The starting design is a helical minibinder of 93 residues that lays its second and third helices against the strands and loops of a phage head-tail adaptor from Bacillota.

Target: MKIGKMDKRIILQKPELISDGAGGYKPAGANKFVDAGTVWAEFKTPKFSTQEVAGAVASVGIREIKIWYRADVVKGWRVLYGSDKLSVNHVYHIGRNETFLVVKEMVK

Starting binder: MSKEEKRKELEKFIEDFKKAKSALYGLLYDMFKNIADLMVEDGYSLEEAKIMARESAEEIIPNAKAYGMSKEELRKIVDKHVEEFIKLLELLQ

The two are predicted to dock like this:
């Protein structure tokens, strides 16, 4: 079985932050992002898992993008791939080798 | 040197990173394996592989502290291995 390889180029973007007026920060807006790097990536084949919740079975779809390890990407970042805009919903790492971005397509 | 012997030399170079049991060398193993597989299995050109190797190396430099190094120290180590990897890829032509 052939496993996908890192052969796609994506742009990572982080939310632009503004003061919330109370010593903290909040996003500047839903479409306000700044570039945080262009990197090589693999778009993982979507996987579905079956979960049993209160006696019911549910199918859960997972869409993931693999990049080389970096510590700075977190939930709330955005990925640009061609015309596609994908929101980062979760980030996890395999050691200090690889970073996985769990993403969904942004509406707009 | 035969094409098969050149391929095995590249494979040995890549596998040696796995033996080092370090976070950085584990990353280099994965990175170089990915690029070599794209050339051997998917027909990527030598020039595409060289660009990818150098760009991938640049992507990890900002994370130097994750490996206990300065950016300058990490760059020296990574650039050395990337250029050695590229020379081995050139032998496959």
């Amino acid at each position: 079985m052939k496993i996908g390889k890192m052969d796609k180029r994506i742009i990572l973007q982080k939310p632009e932050l503004i003061s919330d007026g109370a010593g903290g920060y909040k996003p500047a807006g839903a479409n306000k992002f700044v570039d945080a790097g262009t990197v090589w990536a693999e778009f993982k084949t979507p996987k579905f898992s079956t979960q049993e919740v209160a006696g019911a079975v549910a199918s859960v779809g997972i869409r993931e993008i693999k990049i080389w390890y970096r510590a700075d990407v977190v939930k709330g970042w955005r990925v640009l791939y061609g015309s596609d805009k994908l929101s980062v919903n979760h980030v996890y790492h395999i050691g200090r080798n690889e970073t996985f971005l769990v993403v969904k397509e942004m509406v707009k | 040197m035969s094409k098969e012997e050149k391929r095995k030399e590249l494979e040995k170079f890549i596998e040696d990173f796995k033996k080092a049991k370090s976070a950085l060398y584990g990353l280099l193993y994965d990175m170089f394996k990915n690029i070599a597989d794209l050339m051997v299995e998917d027909g990527y050109s030598l020039e595409e592989a060289k660009i990818m190797a150098r760009e991938s190396a640049e992507e990890i430099i900002p994370n130097a502290k994750a490996y206990g190094m300065s950016k300058e120290e990490l760059r020296k180590i990574v650039d050395k291995h990337v250029e050695e990897f590229i020379k081995l890829l050139e032998l496959l032509q």

Every structure and outcome here is computed, and none has been confirmed by experiment.

On binder helix 2, L27, D30, M31 and N34 gather around target W68. On helix 3, M52, E55 and E59 meet target W40, and both glutamates form salt bridges with target R9. Substitutions always refer to the binder, and each mutant is built from the current lead, initially this design.

If L38V/E55D/N63R is tested, it should come out far behind the starting design. The shorter V38 and D55 keep their partners, while R63 gains a hydrogen bond to the backbone of target Y69 but brings a positive charge beside target R70. Repulsion may contribute, though no substitution is isolated.

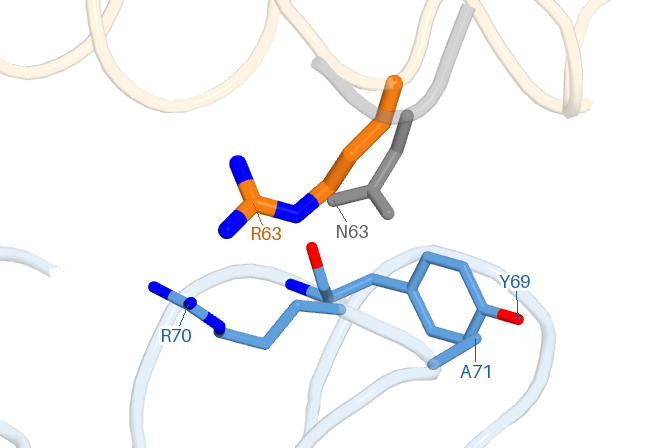
N63R near target Y69, R70 and A71, with the old side chain gray, the new one orange and target residues blue. In every panel, a dashed line is a polar contact in that particular model; the text goes by what most predictions agree on, which may be fewer bonds.

The predicted affinity of A23P/E59M trails that of the current lead by a wide margin. M59 touches target V39 and W68 but gives up the salt bridge to R9 and the hydrogen bond to the W40 backbone. Binder P23 still rests on target R96, although proline can disturb a helix.

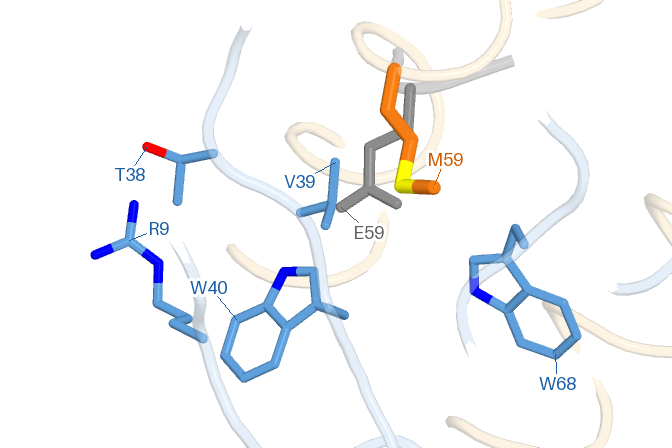
E59M among target R9, V39, W40 and W68.

N34D/L38F is expected to weaken the complex greatly. Binder N34 hydrogen-bonds to the backbone of target M6 and lies against W68, whereas D34 only grazes target K5 and M6. Aspartate lacks the amide's hydrogen-bond donor, which may matter, and the bulkier F38 now also reaches target M6.

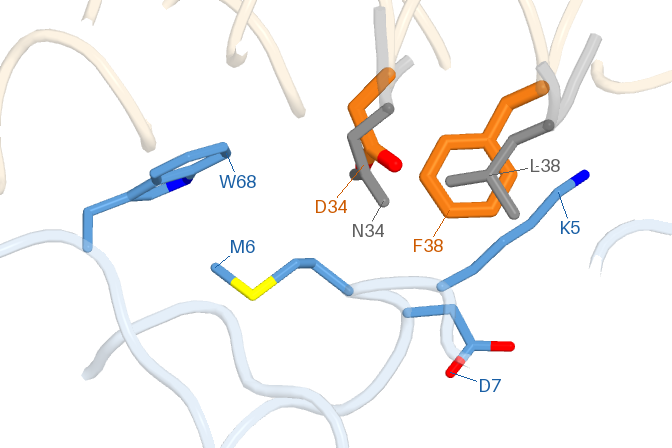
N34D/L38F beside target K5, M6, D7 and W68.

Now, when it comes to L27I/D30K/D42E, modelled binding gets better. Binder D30 sits close to the like-charged target E98, and K30 forms a salt bridge there, plausibly outweighing lost hydrogen bonds to target N97. I27 keeps its contacts with target W68 and N97, while position 42 loses its salt bridge to target K5. All three substitutions carry forward.

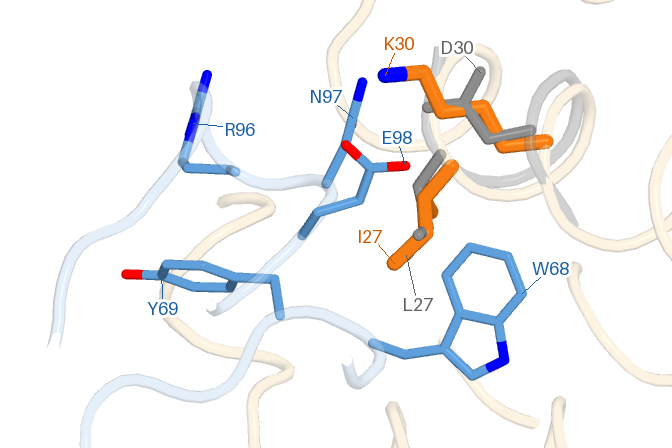
D30K and L27I with target W68, N97 and E98.

If N34Q/I60L is tested, it should fall behind the new lead. Q34 still touches target M6 but loses the backbone hydrogen bond and the W68 contact, suggesting that an extra methylene misplaces the amide. Binder I60 only brushes target W68, and L60 has no lasting contact.

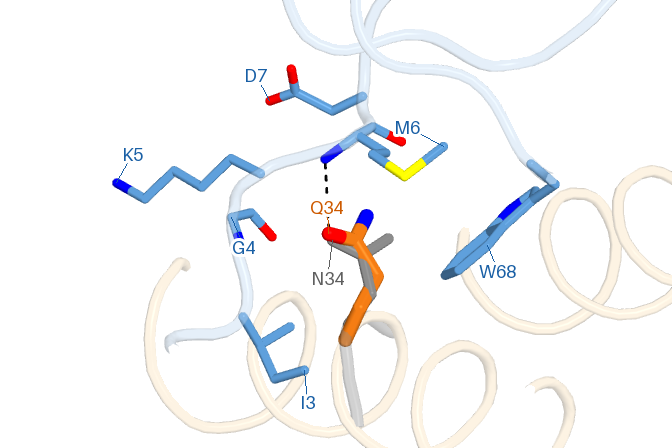
N34Q near target K5, M6, D7 and W68.

The computed affinity of N34Q/E55F falls far below that of the current lead. The mutant has no reliable placement, so only the old contacts can guide us. Phenylalanine cannot reproduce the salt bridge from binder E55 to target R9 or its hydrogen bond to W40, perhaps compounding the change at position 34.

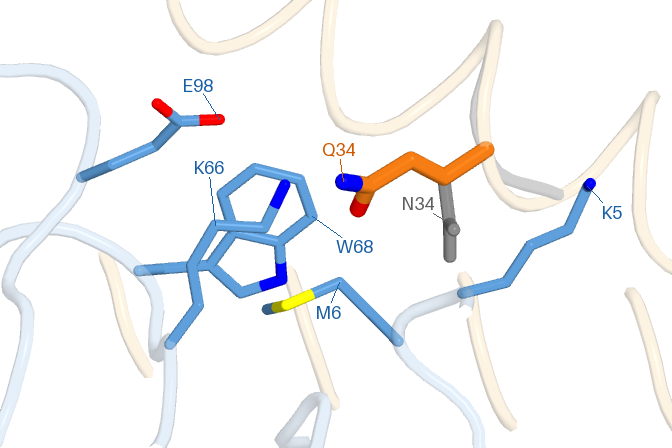
N34Q, overlaid on the earlier pose, with target M6, K66 and W68.

Note that E42D/M52Y/E55R is expected to weaken the complex severely. Again the binding geometry is uncertain. R55 would put a positive charge where glutamate pairs with target R9, and Y52 would set a rigid ring where flexible methionine meets target W40.

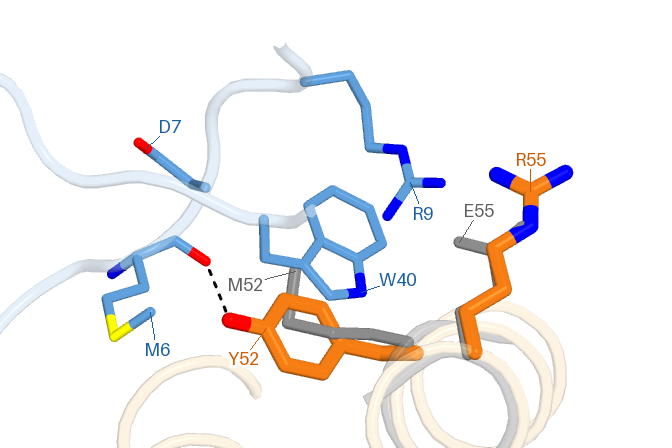
M52Y and E55R with target D7, R9 and W40.

With N34I/M52F, predicted binding gets much worse, and no dependable arrangement emerges. The isoleucine side chain cannot hydrogen-bond to the backbone of target M6, and phenylalanine may fit poorly against W40. Either could be responsible.

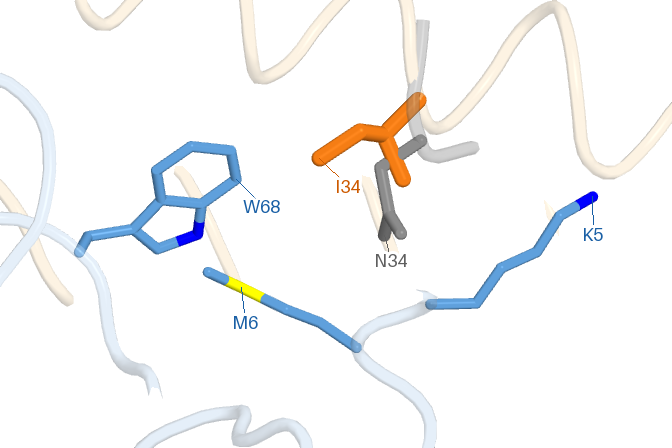
N34I beside target K5, M6 and W68.

Put to the test, I27M/N34E should come out behind the current lead. M27 adds a contact with target Y69. E34 gains a salt bridge with target K66, but approaches the target's acidic E42 and loses the bond to the M6 backbone. The new ion pair apparently does not compensate.

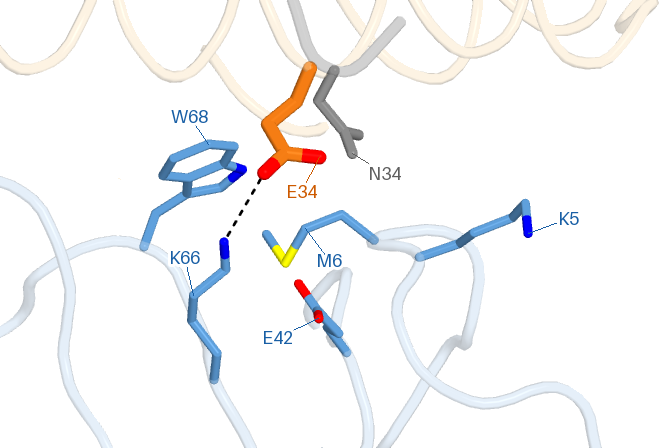
N34E among target M6, E42, K66 and W68.

The affinity predicted for I27V/M31L trails that of the current lead. The smaller V27 gains a backbone hydrogen bond to target N97 but no longer reaches W68, which binder L31 still touches. Thinner coverage of that tryptophan is a possible cause.

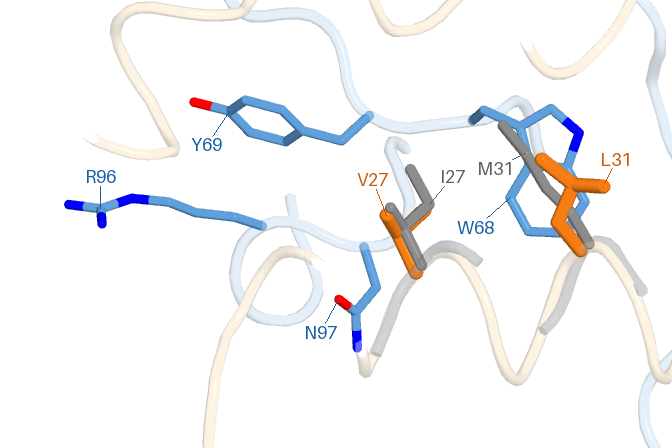
I27V/M31L with target W68, Y69 and N97.

A23E/Y67D is expected to strengthen the complex. E23 lies against target R96 as alanine does, while D67 drops the tyrosine's hydrogen bond to that residue's backbone. Binder N63 replaces A66 in bonding to target R96, and binder I60 settles onto target W68. Negative charge may suit this arginine-bearing loop, but no new salt bridge appears, so the contacts explain the gain only partly. Both substitutions join the lead.

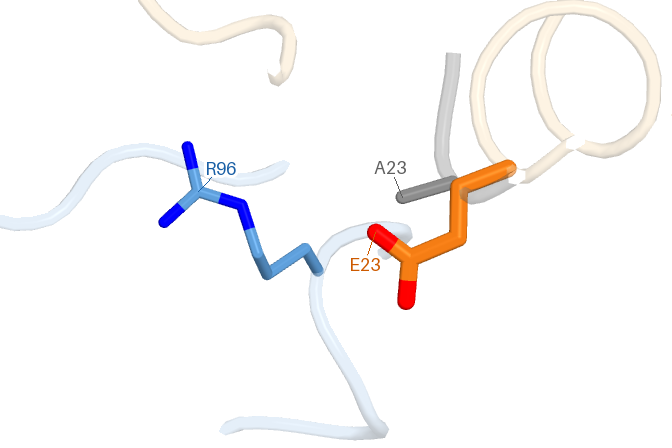
A23E beside target R96.

When it comes to A49V/M52I, modelled binding gets far worse, with no trustworthy placement. Binder A49 has no stable target contact, whereas M52 rests on target W40. Branched isoleucine may lack methionine's reach, though V49 could also disturb the binder's own packing.

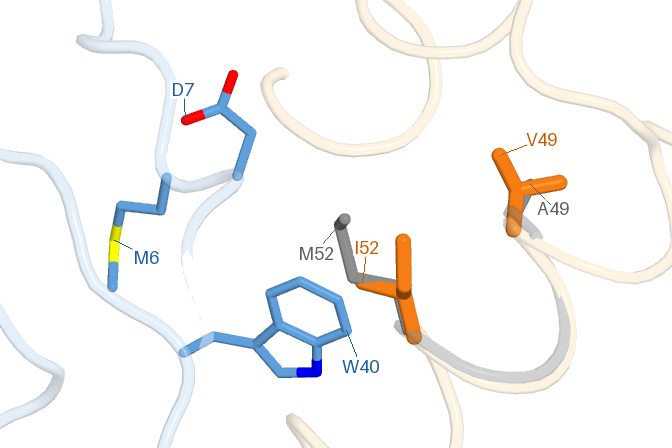
M52I and A49V, overlaid on the earlier pose, with target M6, D7 and W40.

If M31L/M52I is tested, it should finish far behind the current lead. The two methionines touch target W68 and W40 respectively, and the mutant cannot be placed with confidence. M52I is now common to two large losses, which casts suspicion on it without isolating it.

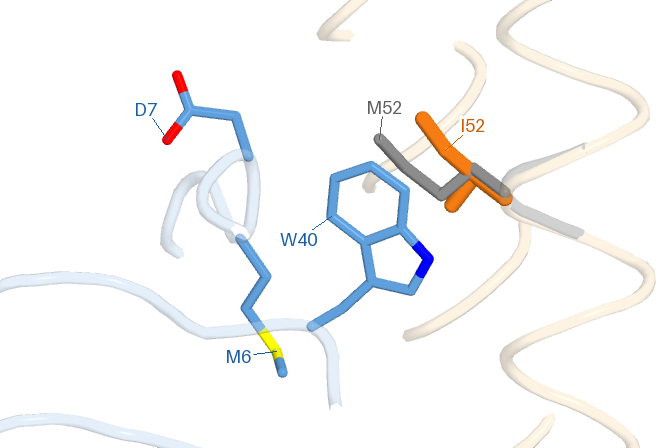
M52I, overlaid on the earlier pose, near target M6, D7 and W40.

The computed affinity of S56M/D67Y about equals that of the current lead, so neither substitution is adopted here. Binder S56 only skims target W40 and W68, while M56 packs against both, and Y67 regains its bond to the target R96 backbone. Losses elsewhere, including binder I60 against target W68 and binder N63's bond to target R96, may offset these gains.

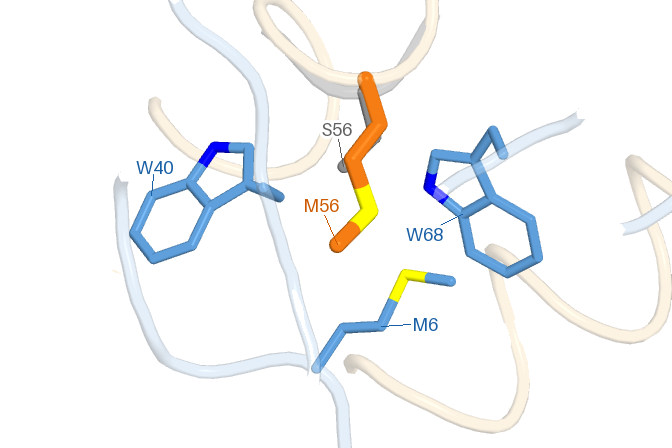
S56M with target M6, W40 and W68.

E9Y/M39F/S56M is expected to strengthen the complex. M56 again spans target W40 and W68, supplying nonpolar surface that serine lacks, though binder E55 packs less against target R9. Binder positions 9 and 39 have no lasting target contact before or after. M56 offers the most direct explanation, but the others could act through the fold, and all three are kept.

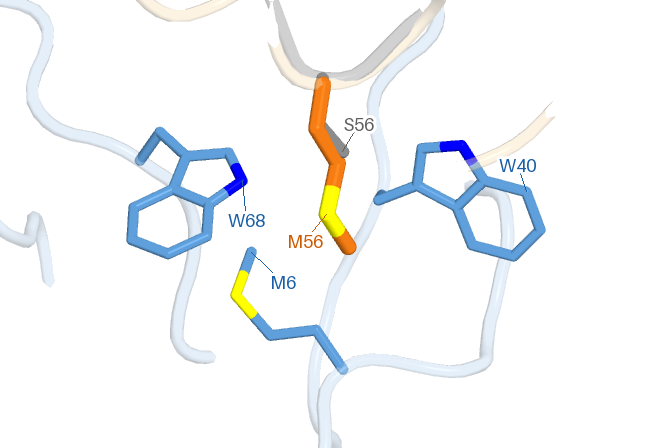
S56M near target M6, W40 and W68.

As for M31S/L38F/M52F, predicted binding gets far worse, so the current lead stands. How this mutant sits on the target is uncertain. Small, polar serine would probably give up the contact between binder M31 and target W68. The rigid phenylalanines may also fit poorly where binder L38 meets target K5 and D7 and where binder M52 meets target W40, but these effects cannot be separated.

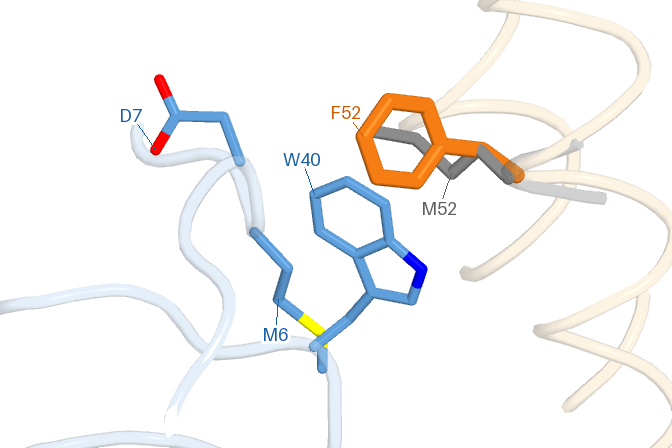
M52F, overlaid on the earlier pose, near target M6, D7 and W40.

The best design overall is therefore E9Y/A23E/L27I/D30K/M39F/D42E/S56M/Y67D. Its interface is modelled with confidence, and it is predicted to bind far better than the start.

Final binder: MSKEEKRKYLEKFIEDFKKAKSELYGILYKMFKNIADLFVEEGYSLEEAKIMAREMAEEIIPNAKADGMSKEELRKIVDKHVEEFIKLLELLQ

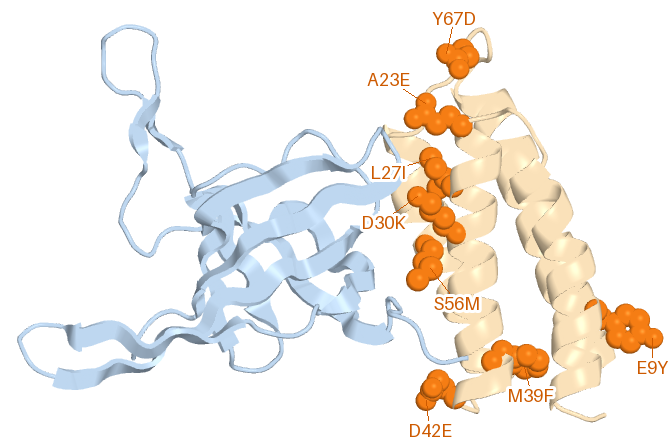
The final complex, with the target pale blue, the binder pale orange and side chains that differ from the start as orange spheres.

The predictions favor a binder that covers the target's two tryptophans with aliphatic side chains: I27, M31 and I60 on target W68, M52 on target W40, and M56 across both. Around this core they favor asparagine at 34 for the target M6 backbone, glutamates at 55 and 59 for target R9 and W40, and lysine at 30 for target E98. Glutamate at 23 and asparagine at 63 suit the region around target R96.

They disfavor mutants that replace binder N34 or M52, remove an acid facing target R9, or place a positive charge beside target R70. Because the substitutions always come in groups, these preferences for individual positions remain inferences.